User: My target is the Gins51 C-terminal domain-containing protein from Thermofilum, possibly just one domain of it. How does my starting minibinder sit on it?

Target: MSSSQVQSALFRELLSGELEPLERDFYRRVYQAVKEAERSGDKATAELLRNSVKLLFLLRLQKVLRKMAEGKETLPNVTDEEKTVIDFIKGVLSSLGEAPVAVKEQTRLQDLEEKSPETRKEESILVAFLKPYPRIVDRETALGPFKAGDLARIPRRIAEELSRENYVEIIG

Starting design: MNKKEIRKLLQALFAEMLILMFENFKLMLEKKGIYESDKELYKIVYKFFNEYLDDDDDDLDISERVEIMNKVYRKIYKRLFKEN

The two are predicted to dock like this:
């Protein structure tokens, strides 16, 4: 397994709205390639392979999750490793009880958006920091400190203010 | 399956995918020996994002944001790695 083979798989996945076929042993072969790069002292290749396969996996996972939100139960081309993760997610979501943290956070955000236009201004958006910025305390959460080059999700209100002062660039 | 919880998970995945996208380009440029700085890479990434984002499109849903990210990734990848 070469880094070019992983990049080709990633590129094919980016071109399609559906899951692209992966070889049955794709993830195992990437893992072996990462270990080989580490043994040879090629840390740059190992890191690139890890990053690329994580991104590929998340792209594929988001496709499955989108179809589940549409009420579809199956997709073709799901690998055994992916199915295991998906089944785990389904099991956790089915077993969630009275106040799981994820459900509580989701409900609060959506309820505020539905009840008040100003609540929509509290939605977090992704930004990239152009300059260092000190720690921001917003309600119960602390944000930062940040370095130039950091990517972060911050409240949209703060993102817009920092963008006006050229501290961040809003991604979306 | 709870659609609200799936949407929350998709939002978290989107943020992580953007971070991985940036690091992916950085690592590829470093491996080629042509990486200059995070600032220059951010300029390139944002130039391409600005082609698809309106200033007032704060209400894009998660699937639309992922589609924009996918387009941006493909364009930057082709620009950086098609010179072979």

Model: All structures and binding outcomes here are computational estimates, and none has been measured. The binder's first helix lies along a helical, leucine-rich surface, with I6, L9, L10, L13, M17 and L20 against target residues including L55, L58, L61 and L65. Its third helix covers target F11, L14 and L15, while its second reaches target A128, L151 and I171.

User: What does N24->Q do? In the first helix, N24 hydrogen-bonds to target N51 and S52.

Model: The modelled interaction gets stronger, making this the running best. The pose shifts, and Q24 keeps both partners while adding hydrogen bonds to target Q7 and the backbone of S52. Glutamine's extra carbon probably lets the amide reach them.

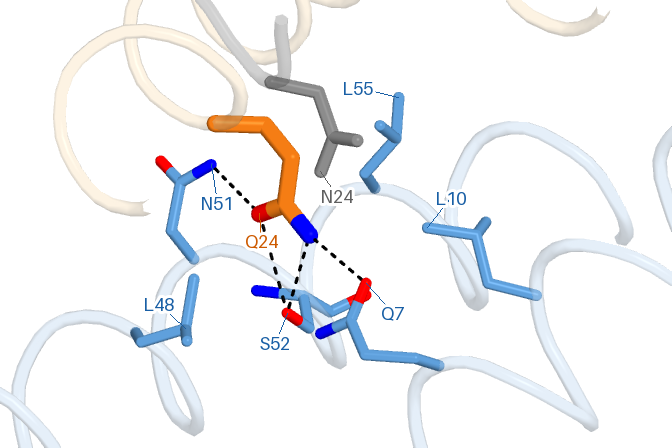
N24->Q near target Q7, N51 and S52, with the old side chain gray, the new one orange and target residues blue. Each close-up shows one of several predicted models, with close polar atoms joined by dashes; the discussion ignores those that don't recur across predictions.

User: Next is I19->K + Q24->H. I19, also in the first helix, has no lasting target contact, while Q24 makes those bonds.

Model: This pair is predicted to bind worse. H24 keeps the bond to target Q7 and touches target L10 and L55, but loses N51 and S52. A rigid ring may be unable to bridge the same partners, although K19, still without steady contact, could share the blame.

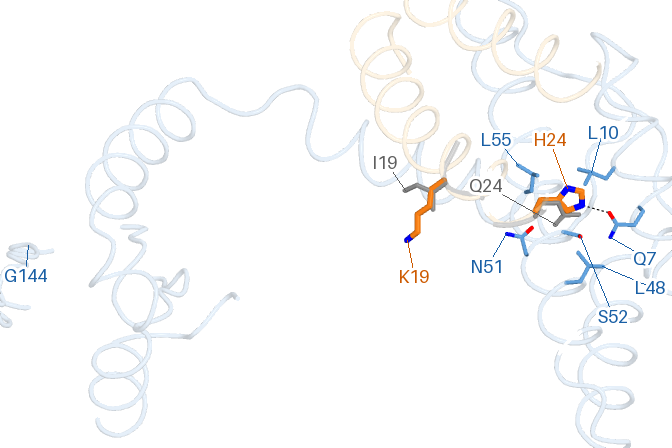
Q24->H + I19->K, with target Q7, N51, S52 and G144.

User: And E16->V + Q24->T? E16 rests against target L58, two turns from Q24 and its hydrogen bonds.

Model: The variant falls far behind in the prediction and cannot be placed reliably. Threonine is probably too short for glutamine's bonds, and both new residues branch near the backbone, which helices tolerate poorly. Their effects cannot be separated.

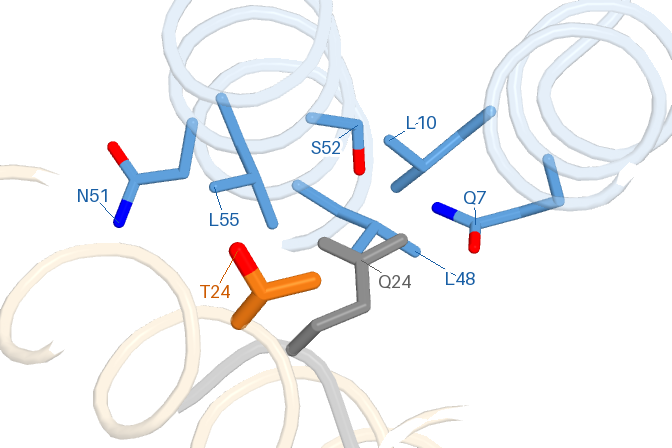
Q24->T beside target Q7, N51 and S52.

User: I6 nestles against target L65, M68 and A69. What happens with I6->F?

Model: It ranks worse. The binder shifts, F6 finds no steady partner, and binder L10 loses target Q62 and R66. The ring seems too bulky for the space isoleucine fills.

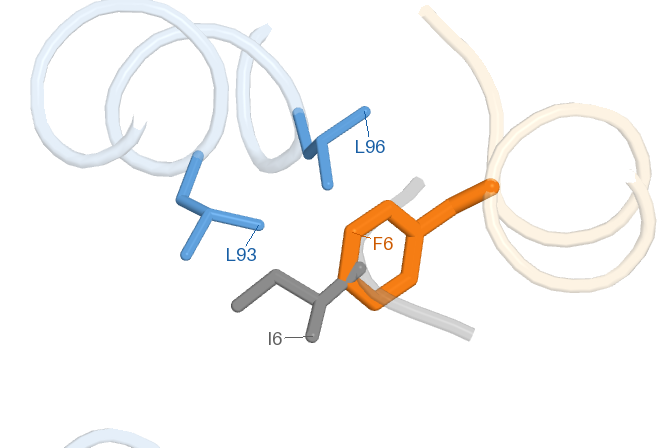
I6->F near target L93 and L96, with the old binder overlaid on the new pose.

User: How about Y46->F + N70->H? In the running best, Y46 in the second helix has no stable contact, and N70 in the third touches target L14.

Model: Together they are predicted to impair binding. F46 reaches target I171 and G172, while H70 keeps target L14, bonds to its backbone and adds L59. The pose moves, but these added contacts do not explain the decline.

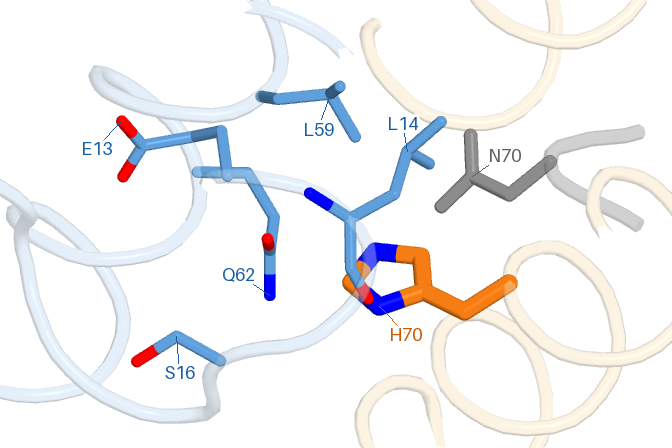
N70->H with target L14, L59 and Q62.

User: L20 lies against target K54, L55 and L58, with a backbone hydrogen bond to N51. What about L20->D?

Model: The modelled interaction gets much weaker, with no trustworthy placement. Aspartate likely buries a charge against leucines, a cost that the nearby target K54 apparently cannot offset.

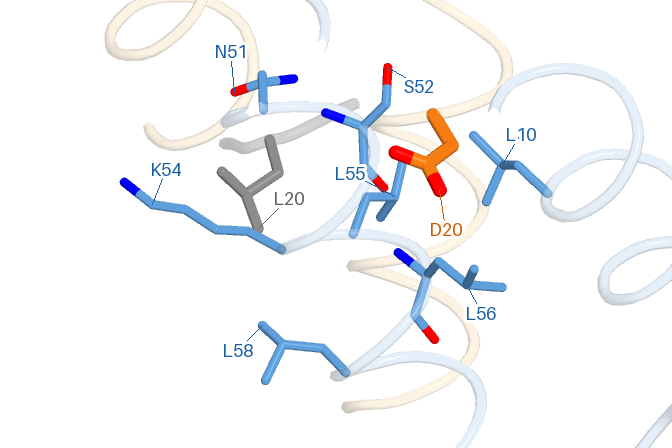
L20->D overlaid on the earlier pose, among target K54, L55 and L58.

User: In the third helix, R74 touches target L14 and L15 and bonds to the L14 backbone. How does R74->Q fare?

Model: Predicted binding is about the same, so the running best stays. Q74 loses that bond and settles against target F11 and L15. Neither the charge nor the bond appears essential on this greasy patch.

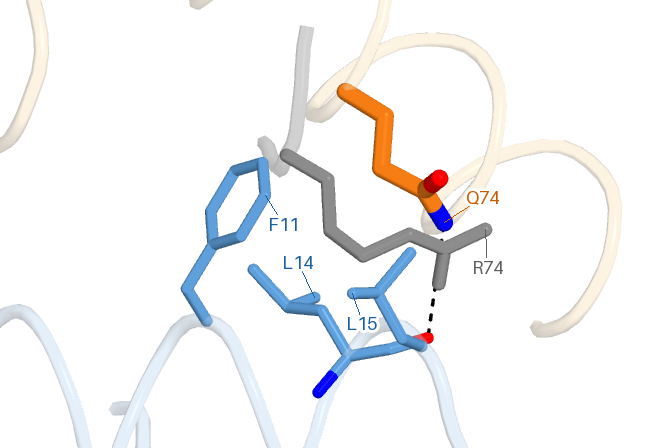
R74->Q beside target F11, L14 and L15.

User: What of F22->W + Y73->L? F22 in the first helix has no regular target contact, and Y73 in the third covers target L14 and L55.

Model: This ranks far worse, and the binder's position becomes uncertain. Leucine may cover less of the patch than a ring does, or tryptophan may crowd the binder's own core.

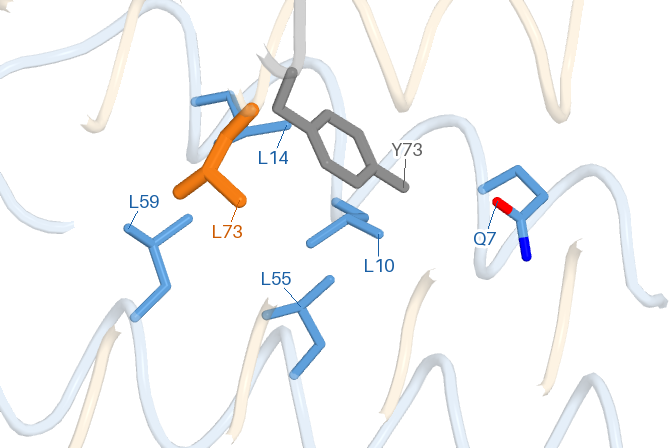
Y73->L overlaid on the earlier pose, near target L14 and L55.

User: Then F22->Q + V66->N? F22 again lacks a steady partner, while V66 in the third helix touches target Q62.

Model: These are predicted to bind much worse. N66 gains a hydrogen bond to target Q62, but the pose shifts and R74 loses its bond to target L14. Q22 makes no lasting contact. Both steps altering F22 fare badly, hinting that it supports the fold, though neither tests it alone.

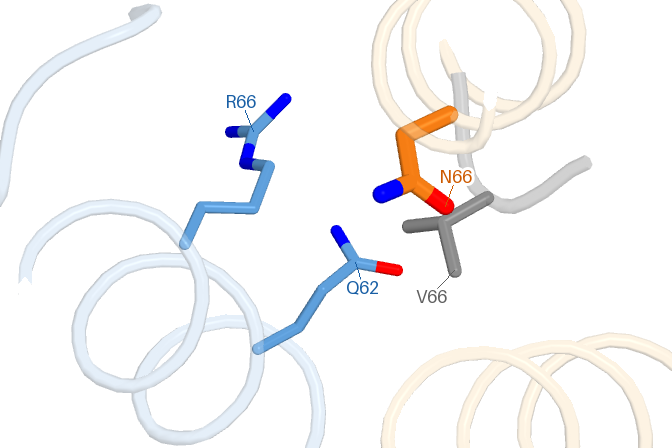
V66->N with target Q62 and R66.

User: Consider Q24->Y + R74->I. Q24 bonds to target Q7, N51 and S52, and R74 meets target L14 and L15.

Model: The combination comes out far behind in the prediction. Y24 keeps target Q7 and touches L48, but loses N51 and S52. I74 stays against both target leucines without the backbone bond. Since R74->Q loses that bond harmlessly, tyrosine is the likelier problem.

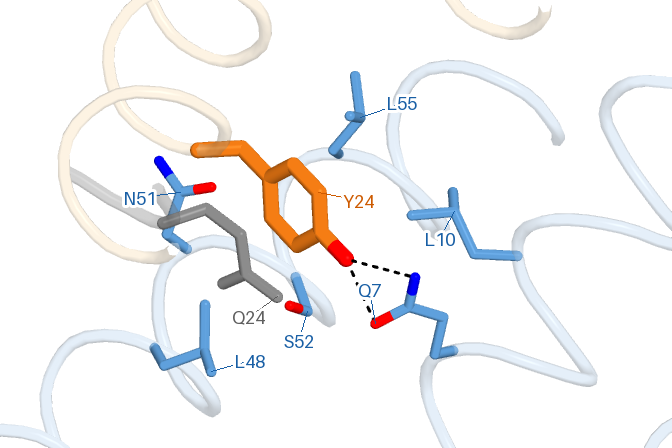
Q24->Y among target Q7, L48, N51 and S52.

User: L13, in the first helix, sits against target L61 and Q62. What does L13->Y give?

Model: It is predicted to impair binding severely, leaving no dependable pose. This position lies mid-interface, where a large ring with a polar tip probably cannot fit.

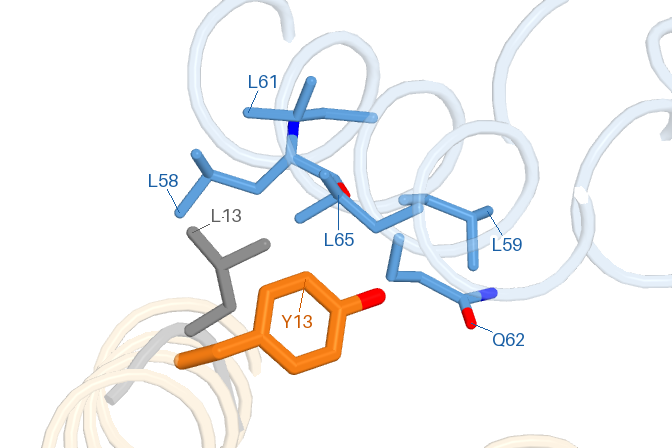
L13->Y overlaid on the earlier pose, near target L61, Q62 and L65.

User: And E23->A? E23 leans on target N51, right beside Q24.

Model: The modelled interaction gets weaker. The binder shifts and A23 only grazes target N51, suggesting that the longer side chain provides useful contact. Alanine also removes a charge, which could matter.

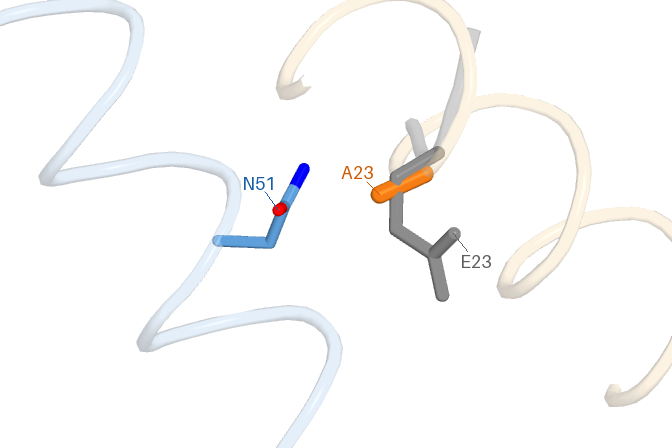
E23->A next to target N51.

User: What about L53->Q + Y73->F? L53 is in a loop with no steady target contact, and Y73 covers target L14 and L55.

Model: The prediction is essentially unchanged, so neither mutation is kept. F73 covers the same leucines, Q53 stays uninvolved, and N70 gains a bond to target Q62 as the pose adjusts. The hydroxyl at position 73 looks dispensable.

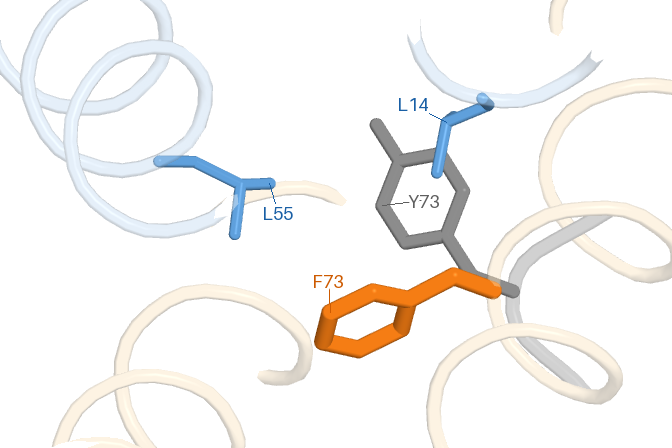
Y73->F with target L14 and L55, the old binder overlaid on the new pose.

User: Now L10->N + R65->I. Binder L10 touches target Q62, L65 and R66, while binder R65 in the third helix has no stable partner.

Model: The variant ranks much worse and has no reliable placement. Putting a short polar group in the first helix's hydrophobic stripe is a plausible cause, but R65->I may contribute.

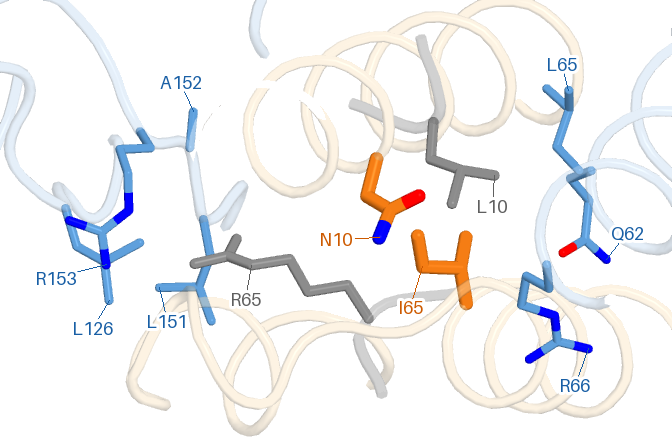
L10->N + R65->I overlaid on the earlier pose, with target Q62, L65, R66 and L151.

User: How does N2->L + S63->D do? N2, at the start of the first helix, has no lasting contact, and S63 in the third just brushes target R66.

Model: This pair is predicted to bind better and becomes the running best. In a shifted pose, L2 meets target L93 and L96, and D63 forms a salt bridge with target R66. Extra hydrophobic contact and charge pairing could each help, but neither is tested separately.

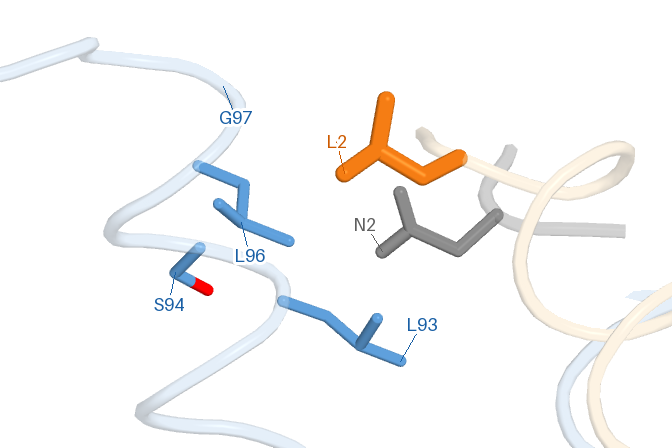
N2->L near target L93 and L96.

User: From there, R74->I + E83->K? R74 touches target F11 and L15 and bonds to the L14 backbone, while E83 in the tail has no steady contact.

Model: It comes out ahead in the prediction, and both mutations join the running best. I74 lies against target F11, L14 and L15, and Y73 picks up target L55, though binder L10 loses target R66. Isoleucine plausibly suits this nonpolar patch. K83 finds no partner, but its charge reversal could still contribute.

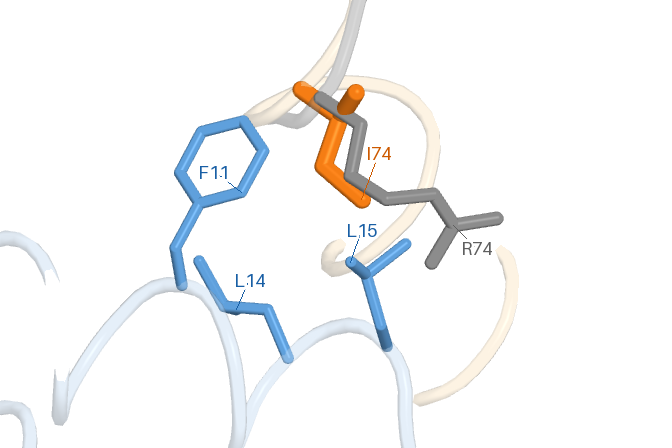
R74->I against target F11, L14 and L15.

User: What does Q24->Y do alone on this design, where Q24 still bonds to target Q7, N51 and S52?

Model: It is predicted to bind far worse. Y24 bonds to target Q7 and touches target L10 and L48, but loses S52 and holds N51 only through a backbone bond. The ring apparently cannot replace the amide's network, which supports blaming tyrosine in the earlier Q24->Y + R74->I step.

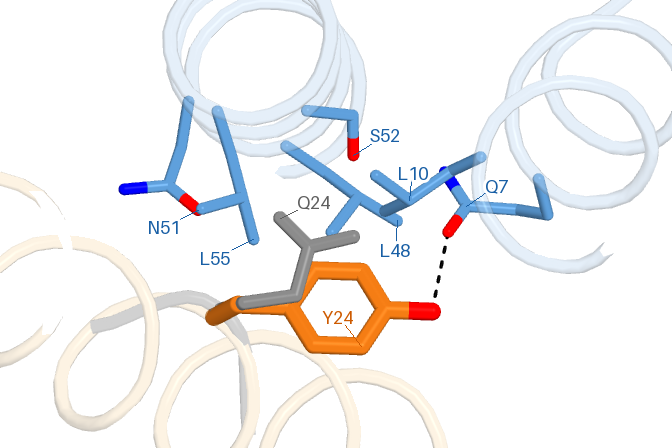
Q24->Y near target Q7, L10, L48 and N51, with the old binder overlaid on the new pose.

User: Which design is best overall, and what does this target want?

Model: The best carries N2->L + N24->Q + S63->D + R74->I + E83->K. It ranks far better than the start, with a confidently predicted interface.

Final design: MLKKEIRKLLQALFAEMLILMFEQFKLMLEKKGIYESDKELYKIVYKFFNEYLDDDDDDLDIDERVEIMNKVYIKIYKRLFKKN

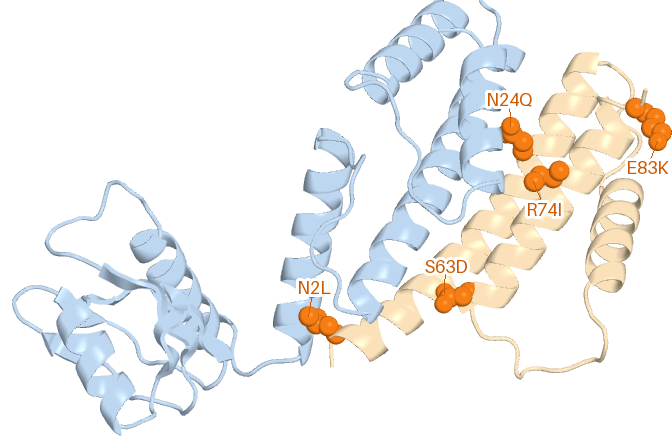
The whole final complex, with the target pale blue, the binder pale orange and side chains that differ from the start as orange spheres.

The predictions favor a stripe of aliphatic side chains along the first helix: I6, L9, L10, L13, M17 and L20, covering the target from L55 to A69. Beyond it they favor glutamine at 24, bridging target Q7, N51 and S52, with the long E23 alongside. On the third helix, an aromatic ring at 73 and isoleucine at 74 suit the patch around target F11, L14 and L15.

At the edges, they favor leucine at 2 near target L93 and aspartate at 63 near target R66, although the final model shows that contact without the salt bridge. These two, like I74 and K83, earn their place only in pairs.

The predictions argue against large rings at 6, 13 and 24, a charge at 20 and trimming 23 to alanine. Less certainly, they disfavor a polar residue at 10 and replacing F22. Added contacts or hydrogen bonds alone do not ensure better predicted binding.